Minibinder variants against an Arthrobacter PKD domain-containing protein

The binder covered a broad surface of a PKD domain-containing protein from Arthrobacter: the edge of a β-strand, an adjoining sheet face rich in aromatic and aliphatic side chains, and the loops around them. All complexes described here were modeled, and every binding outcome was predicted from those models rather than measured.

The target sequence, which may be one domain of the protein: MQPSPHTLRGAETNFYVEATEQAFTVDMLGQSVSIVARPVQYTWNYGDGTSLGPQTAAGAPLPQERWGEKTATSHVYTETGDFSVVLTTHFQGTYSVNGGPPLPIPGQGQFGSPPQTVSVWRSITRNYADDCLRNPQGQGCPGVVAPAP

The 70-residue starting binder: VSKKKNKPGDQYFGSEELQLIGALQLLLMAIDVIGANDSPEEKAEREKFKERIRRENEKLKERYRRELAQ

Co-folded model of the target and the binder:
Amino acid sequence: MQPSPHTLRGAETNFYVEATEQAFTVDMLGQSVSIVARPVQYTWNYGDGTSLGPQTAAGAPLPQERWGEKTATSHVYTETGDFSVVLTTHFQGTYSVNGGPPLPIPGQGQFGSPPQTVSVWRSITRNYADDCLRNPQGQGCPGVVAPAP
Amino acid sequence: VSKKKNKPGDQYFGSEELQLIGALQLLLMAIDVIGANDSPEEKAEREKFKERIRRENEKLKERYRRELAQ
């Protein structure tokens, strides 16, 4: 069982996508049709009423020592809760028929991801009970789980 | 590439399914352009092909949803 991803209220949370150009050929009604599809823009709906995009930054993974840094695609949640985040990726492409010259496909394809939940918690400063013998249920004692936000 | 898991400071939204879904949508759009002057018979055959592509897209979406639920 995997827990939902979580972050802290007030922290910069980095969001990123890894997307590449796709190329393929299909046969249809005796024609060989080749498609090249390229991701060109991204729209992030962060689930809290805010969004970013359409814009060209896909973002990149952050090593742990850089978590909390503002990036082109990071977001700060100001409330605790569970938020449904949707990425819409915008694509442009070309087609060619039977090895002919590539021609632009008019318009953009776009695809909104299924929602991914981000759970937002607040930082909790714990005052451990320094008397676990008298209060074994105190926060910070062995076997006691910290309360949720 | 190994499946990535989201981490507290780092939320990943990539998969091969998402990229292919977008590319297949562009194929559907291209089919409409290629077939703009089809006969009724050709139009019917292109619609059969487009429906297969739509079904494949739904399978990819479902695979992605299952991957998120892991």

The binder's G9 to F13 segment paired with the backbone of target N14 and Y16. Its first helix lay across target F24, I35, F91, Y95 and I105, and its second reached target L29 at one end and P114 at the other. Each step applied edits chosen by a script to the parent sequence, the best design up to that point. Edits always refer to binder residues.

Step 1, R65→L, replaced a second-helix arginine that rested on target P114. Predicted affinity was essentially unchanged. Leucine met the same proline, suggesting that the contact needed only a stretch of hydrocarbon.

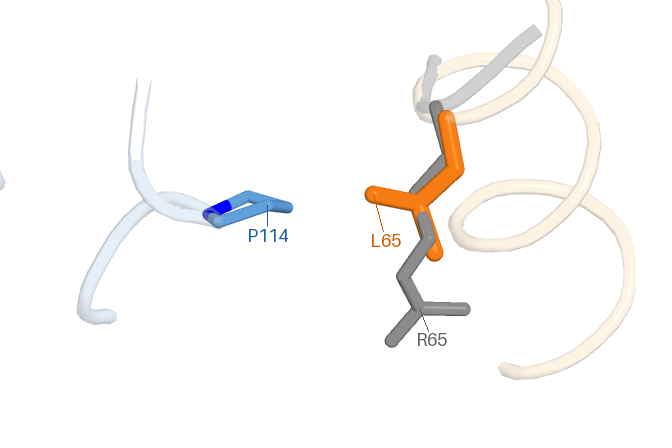
R65→L beside target P114, with the old side chain in gray, the new one in orange and target residues in blue. The close-ups each come from a single predicted structure, whose polar contacts are dashed; the description keeps to bonds found in a majority of the models.

Step 2 made Q25→W in the first helix, where glutamine grazed target Q110 and F111. Computed binding held level. Tryptophan only brushed target Q110, so its large ring probably buried little extra surface.

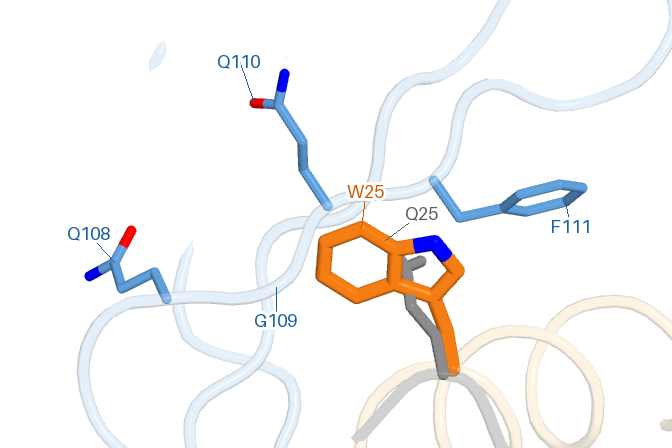
Q25→W with target Q108, G109, Q110 and F111.

Step 3, D10→L, altered a strand residue that hydrogen-bonded to target N14 and the L62 backbone and lay against target Y16, P61, L62 and W67. The variant matched the parent sequence in silico. Leucine touched only target N14, and binder K4 lost its salt bridge to target E18. These polar interactions apparently gave little net benefit, perhaps because water competed for them.

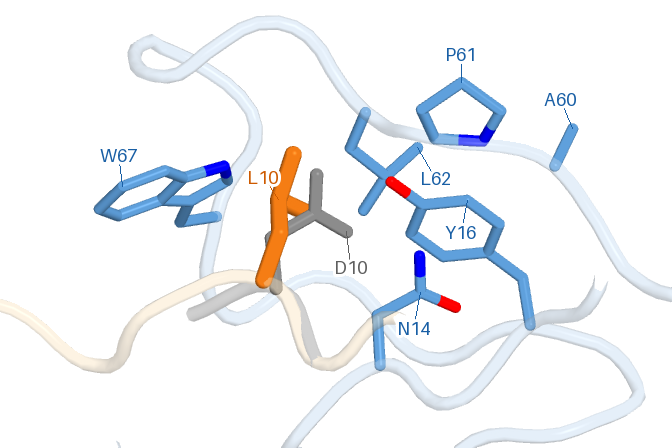
D10→L with target N14, Y16, P61, L62 and W67.

Step 4 tried D10→P at the same aspartate, between target N14 and the loop carrying L62. Predicted affinity again stayed about the same. Proline contacted only target W67, while binder Q11 and F13 picked up target T13 and S113, respectively. The neighboring backbone pairing probably sufficed to hold the strand.

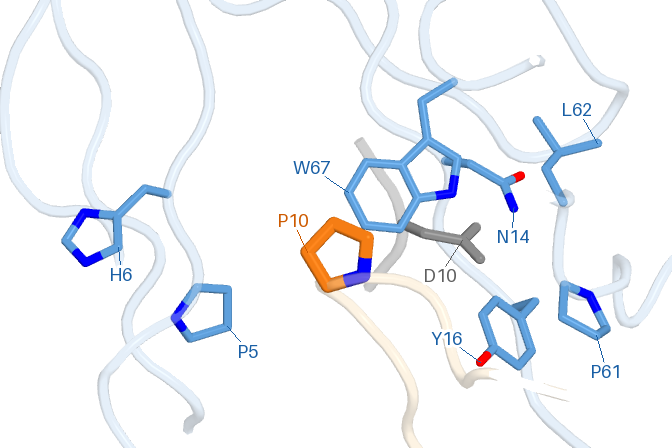
D10→P with target N14, Y16, L62 and W67.

In step 5, Y64→S removed a ring that leaned on target P114 and hydrogen-bonded to target Q116. The edit was computed to be neutral. Serine scarcely reached the proline, but binder N6 gained a hydrogen bond to target Q116, which may have compensated.

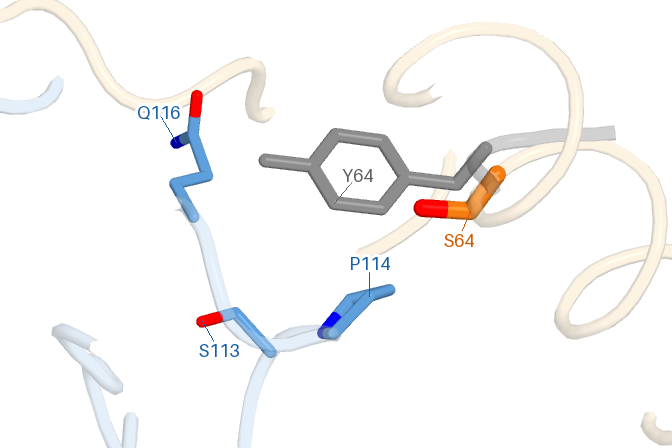
Y64→S with target S113, P114 and Q116.

Step 6, G22→D, added a side chain where the first helix passed close to target F91. Predicted affinity decreased sharply. The binder could not be placed reliably, leaving no new contacts to interpret. Aspartate probably forced both bulk and charge against an aromatic surface.

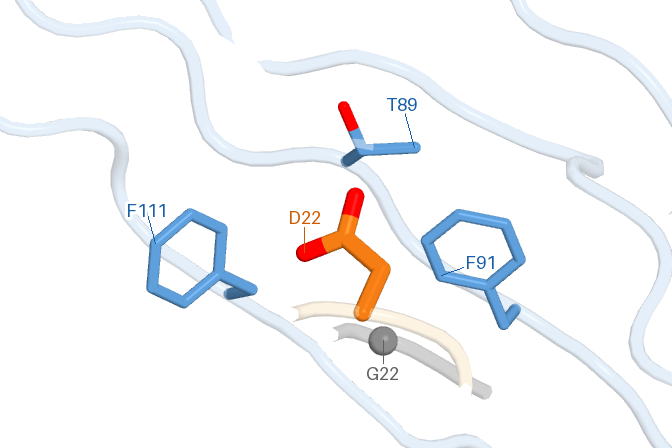
G22→D with target T89, F91 and F111.

Step 7 made L26→V, shortening a leucine seated among target A37, F91, Q92 and I105. Computed binding hardly moved. Valine kept target A37 and F91 and added I35, apparently preserving enough hydrophobic contact, although binder Q19 lost hydrogen bonds to target T20 and Q22.

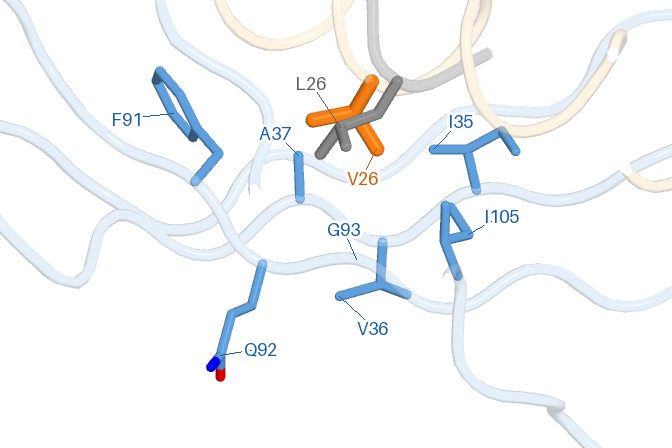
L26→V with target I35, A37, F91, Q92 and I105.

Step 8, L20→K, changed a first-helix leucine with no consistent target contact. The edit was predicted to improve binding, and this variant became the parent sequence. Lysine only skimmed target Q22, so the contacts did not explain the gain. A charged side chain may simply have suited an exposed position better.

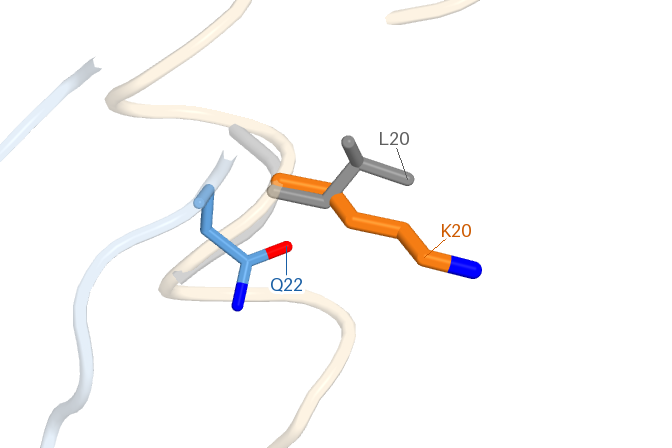
L20→K with target Q22.

Step 9 introduced A30→R at an alanine tucked against target Y95 and I105. Computed binding went down steeply, and the model gave no dependable arrangement of the complex. Arginine was probably far too long for the space between helix and target.

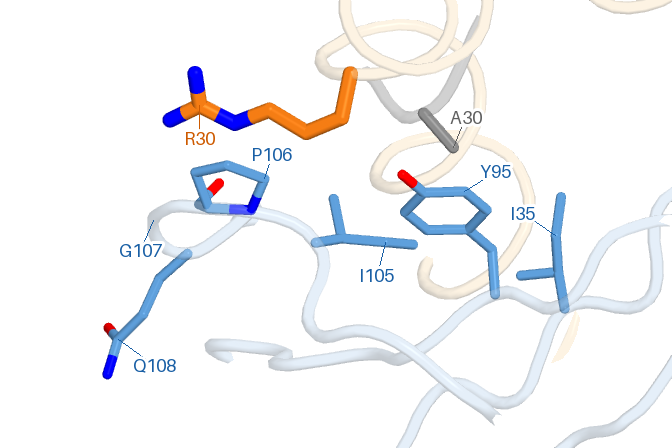
A30→R with target I35, Y95, I105 and P106.

Step 10, L27→P, replaced a leucine lying on target F24, V26 and I35. It left predicted affinity about where it was. Proline retained target F24 and I35, and binder K20, A23 and L26 gained contacts nearby. That adjustment may have offset the strain proline usually brings to a helix.

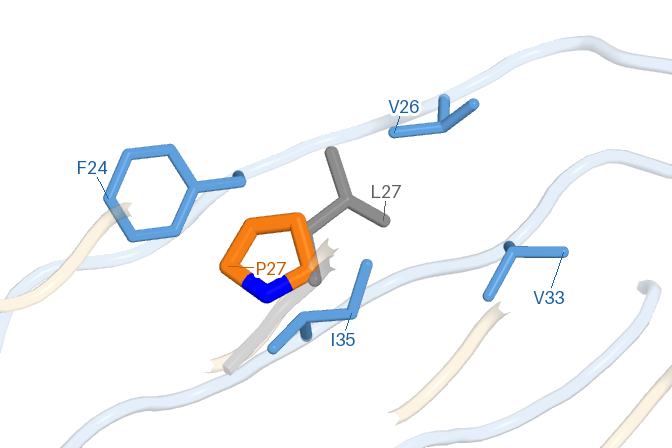
L27→P with target F24, V26, V33 and I35.

Step 11 combined D10→Q and L24→N. The aspartate had hydrogen-bonded to target N14 and the L62 backbone, and the leucine had rested on target F24. The pair outperformed the parent sequence in silico, and both edits were carried forward. Glutamine kept those hydrogen bonds and the contact with target W67, asparagine barely reached target F24, and binder Y12 gained target V17. Shedding a charge while keeping its bonds could have helped, as could a more polar helix edge, but neither edit was tested alone.

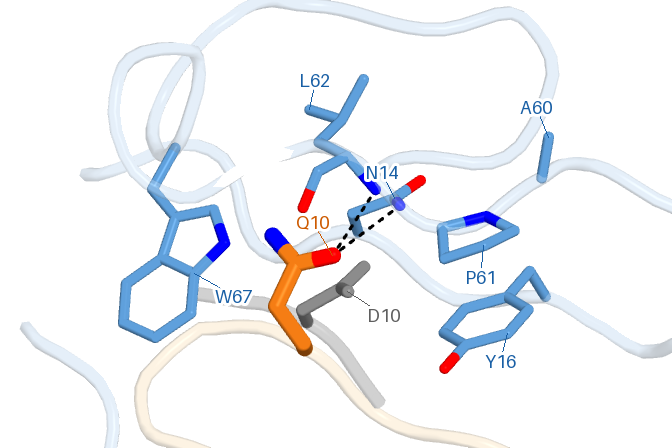
D10→Q with target N14, Y16, P61, L62 and W67.

Step 12, A30→V, returned to the alanine facing target Y95 and I105. The edit was computed to be unfavorable. Valine kept both partners and added target I35, while binder N6 lost its hydrogen bond to target Q116. Despite the added contact, a β-branched side chain probably crowded the site or suited the helix less well.

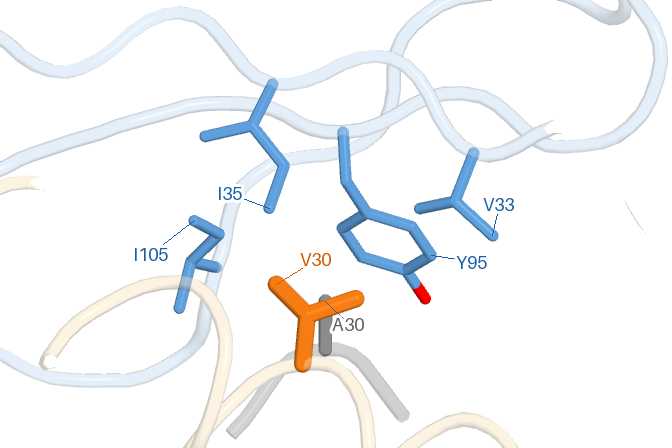
A30→V with target V33, I35, Y95 and I105.

In step 13, M29→T shortened a methionine that ran along target I105, G107 and Q108. Predicted binding was comparable to that of the parent sequence. Threonine touched target I105 and P106, suggesting that this loop could accept more than one side-chain shape.

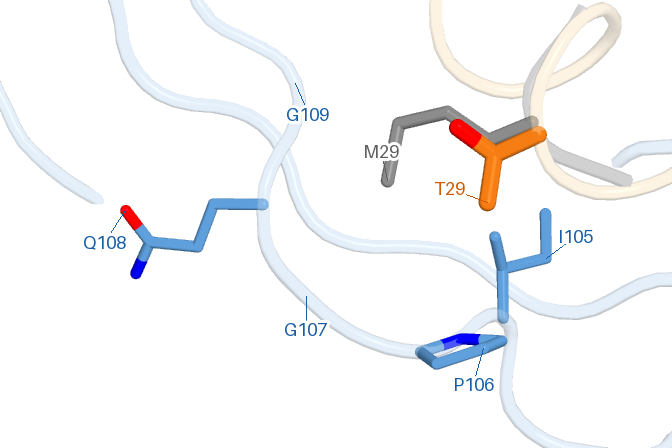
M29→T with target I105, P106, G107 and Q108.

Step 14 made E42→H at a second-helix glutamate then in only glancing contact with target L29. No appreciable change in affinity was predicted. Histidine made equally slight contact, as might be expected at the rim of an interface.

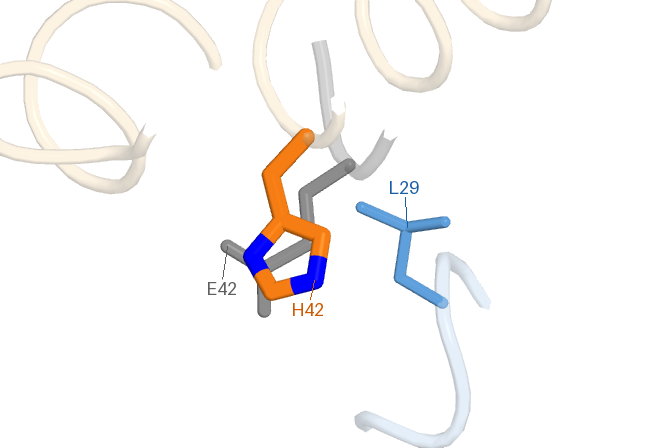
E42→H with target L29.

Step 15, Q19→S, replaced a glutamine that touched target A19 and Q22 and hydrogen-bonded to target T20 through both its side chain and its backbone. Predicted affinity increased, and the edit joined the parent sequence. Serine kept the bond to the target T20 backbone and the contact with target Q22. Contacts also shifted along the strand, where binder Q10 gained target Y16 and P61 but lost W67, and binder F13 gained target V17. A shorter side chain may have made the backbone bond at less cost in flexibility and let the strand settle.

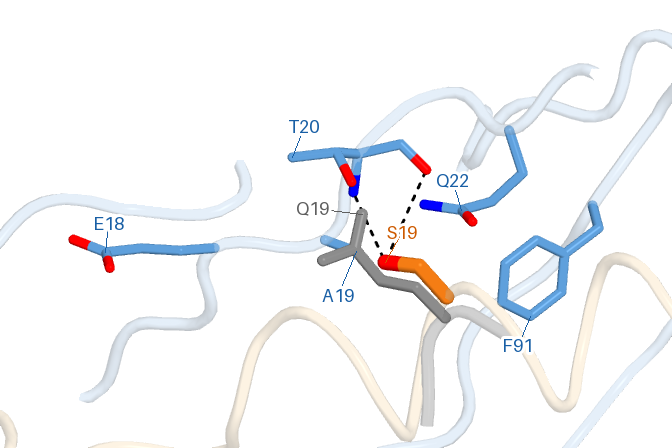
Q19→S with target E18, A19, T20 and Q22.

Step 16 tested A30→S at the alanine next to target Y95 and I105. The variant ran level with the parent sequence in silico. Serine kept both contacts. Taken with the valine and arginine results, this suggested that small size mattered more here than hydrophobicity.

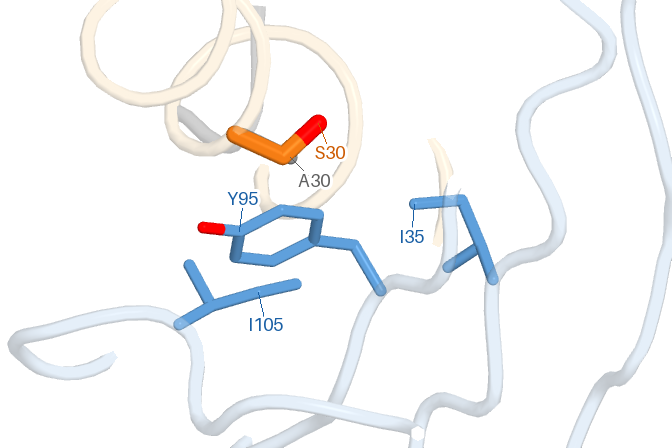
A30→S with target I35, Y95 and I105.

Step 17, Q11→V, changed a strand residue that paired with the backbone of target N14 and Y16 and lay against target F15 and V118. Computed binding stayed much the same. Valine preserved all of these and added target P5, consistent with a position that worked largely through its backbone.

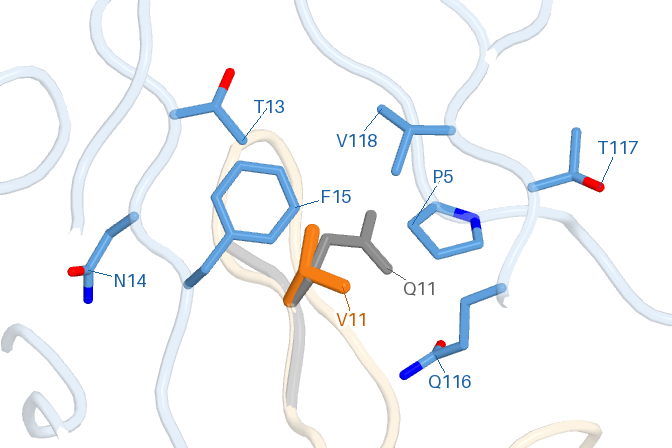
Q11→V with target P5, N14, F15 and V118.

Step 18 paired G9→Y with L26→F. The glycine had formed backbone hydrogen bonds with target H6 and N14, and the leucine had contacted target A37, F91, Q92 and I105. Together the edits were predicted to impair binding severely. Tyrosine kept the backbone bonds and reached target T7, L8, A11 and W67, while phenylalanine added target G93 and G109. Binder P8 lost target P5, and binder Q10 lost target Y16 and P61. Either ring might have strained the fit, but the contacts offered no clear explanation and the two effects could not be separated.

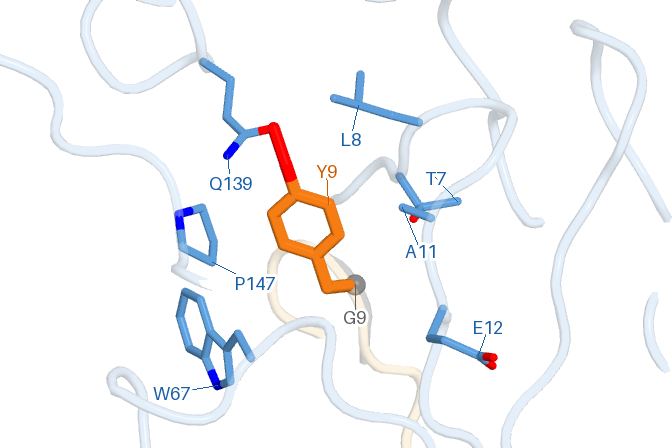
G9→Y with target T7, L8, A11 and W67.

Step 19 made I31→Q at an isoleucine that sat against target M28. The effect on predicted affinity was negligible. Glutamine only grazed target M28 and V33, so the original hydrophobic contact had probably contributed little.

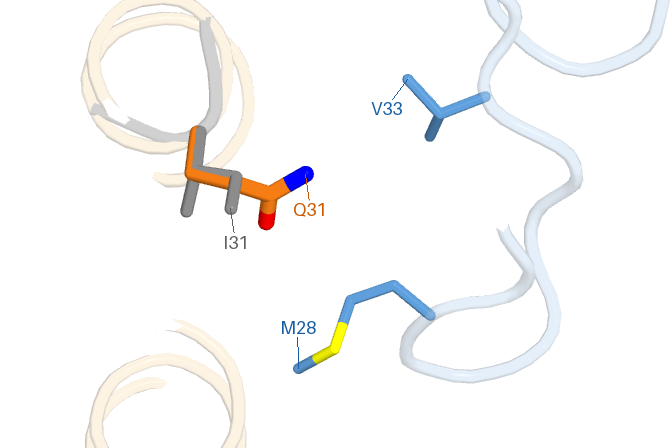
I31→Q with target M28 and V33.

The best design overall was the variant from step 15, carrying D10→Q, Q19→S, L20→K and L24→N. It outperformed the starting binder by a wide margin in silico, and its interface was modeled with confidence.

Its sequence: VSKKKNKPGQQYFGSEELSKIGANQLLLMAIDVIGANDSPEEKAEREKFKERIRRENEKLKERYRRELAQ

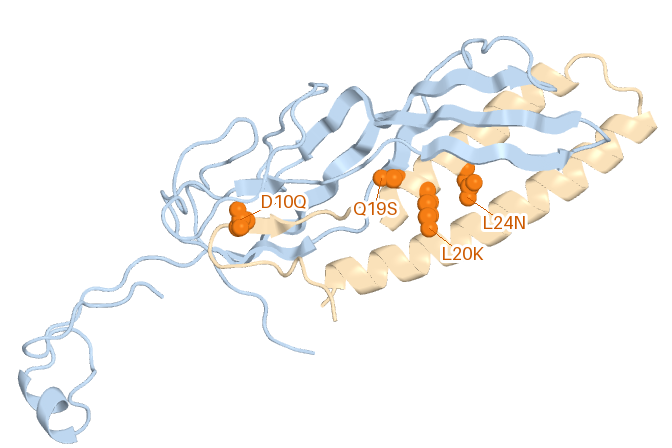
The final complex, with the target in pale blue, the binder in pale orange and the side chains that differ from the start as orange spheres.

For this target, the predictions favored a strand paired with target N14 to E18 and a helix lying close against the hydrophobic sheet face. In the best model, binder G9, Q11, F13 and G14 supplied the backbone pairing, and the F13 ring sat among target F15, W44, V85 and L87. Binder L18 and I21 covered target F111, binder L26 and L27 covered target F24, I35, A37 and F91, and binder V33 and I34 met target Y95. Position 26 tolerated valine and position 27 proline. The case for an aromatic residue at 13 and aliphatic ones at 18, 21, 33 and 34 rested on modeled contacts alone, since none was edited.

Around that core, the predictions favored polar binder side chains: serine at 19 to bond with the target T20 backbone, lysine at 20, and glutamine at 10 together with asparagine at 24. Positions 11, 25, 29, 31, 42, 64 and 65 were indifferent to the one replacement tried at each. Where the helix approached the target closely, the predictions favored small residues, namely glycine at 22 and alanine or serine at 30. They argued against aspartate at 22, valine or arginine at 30, and the combination of tyrosine at 9 with phenylalanine at 26.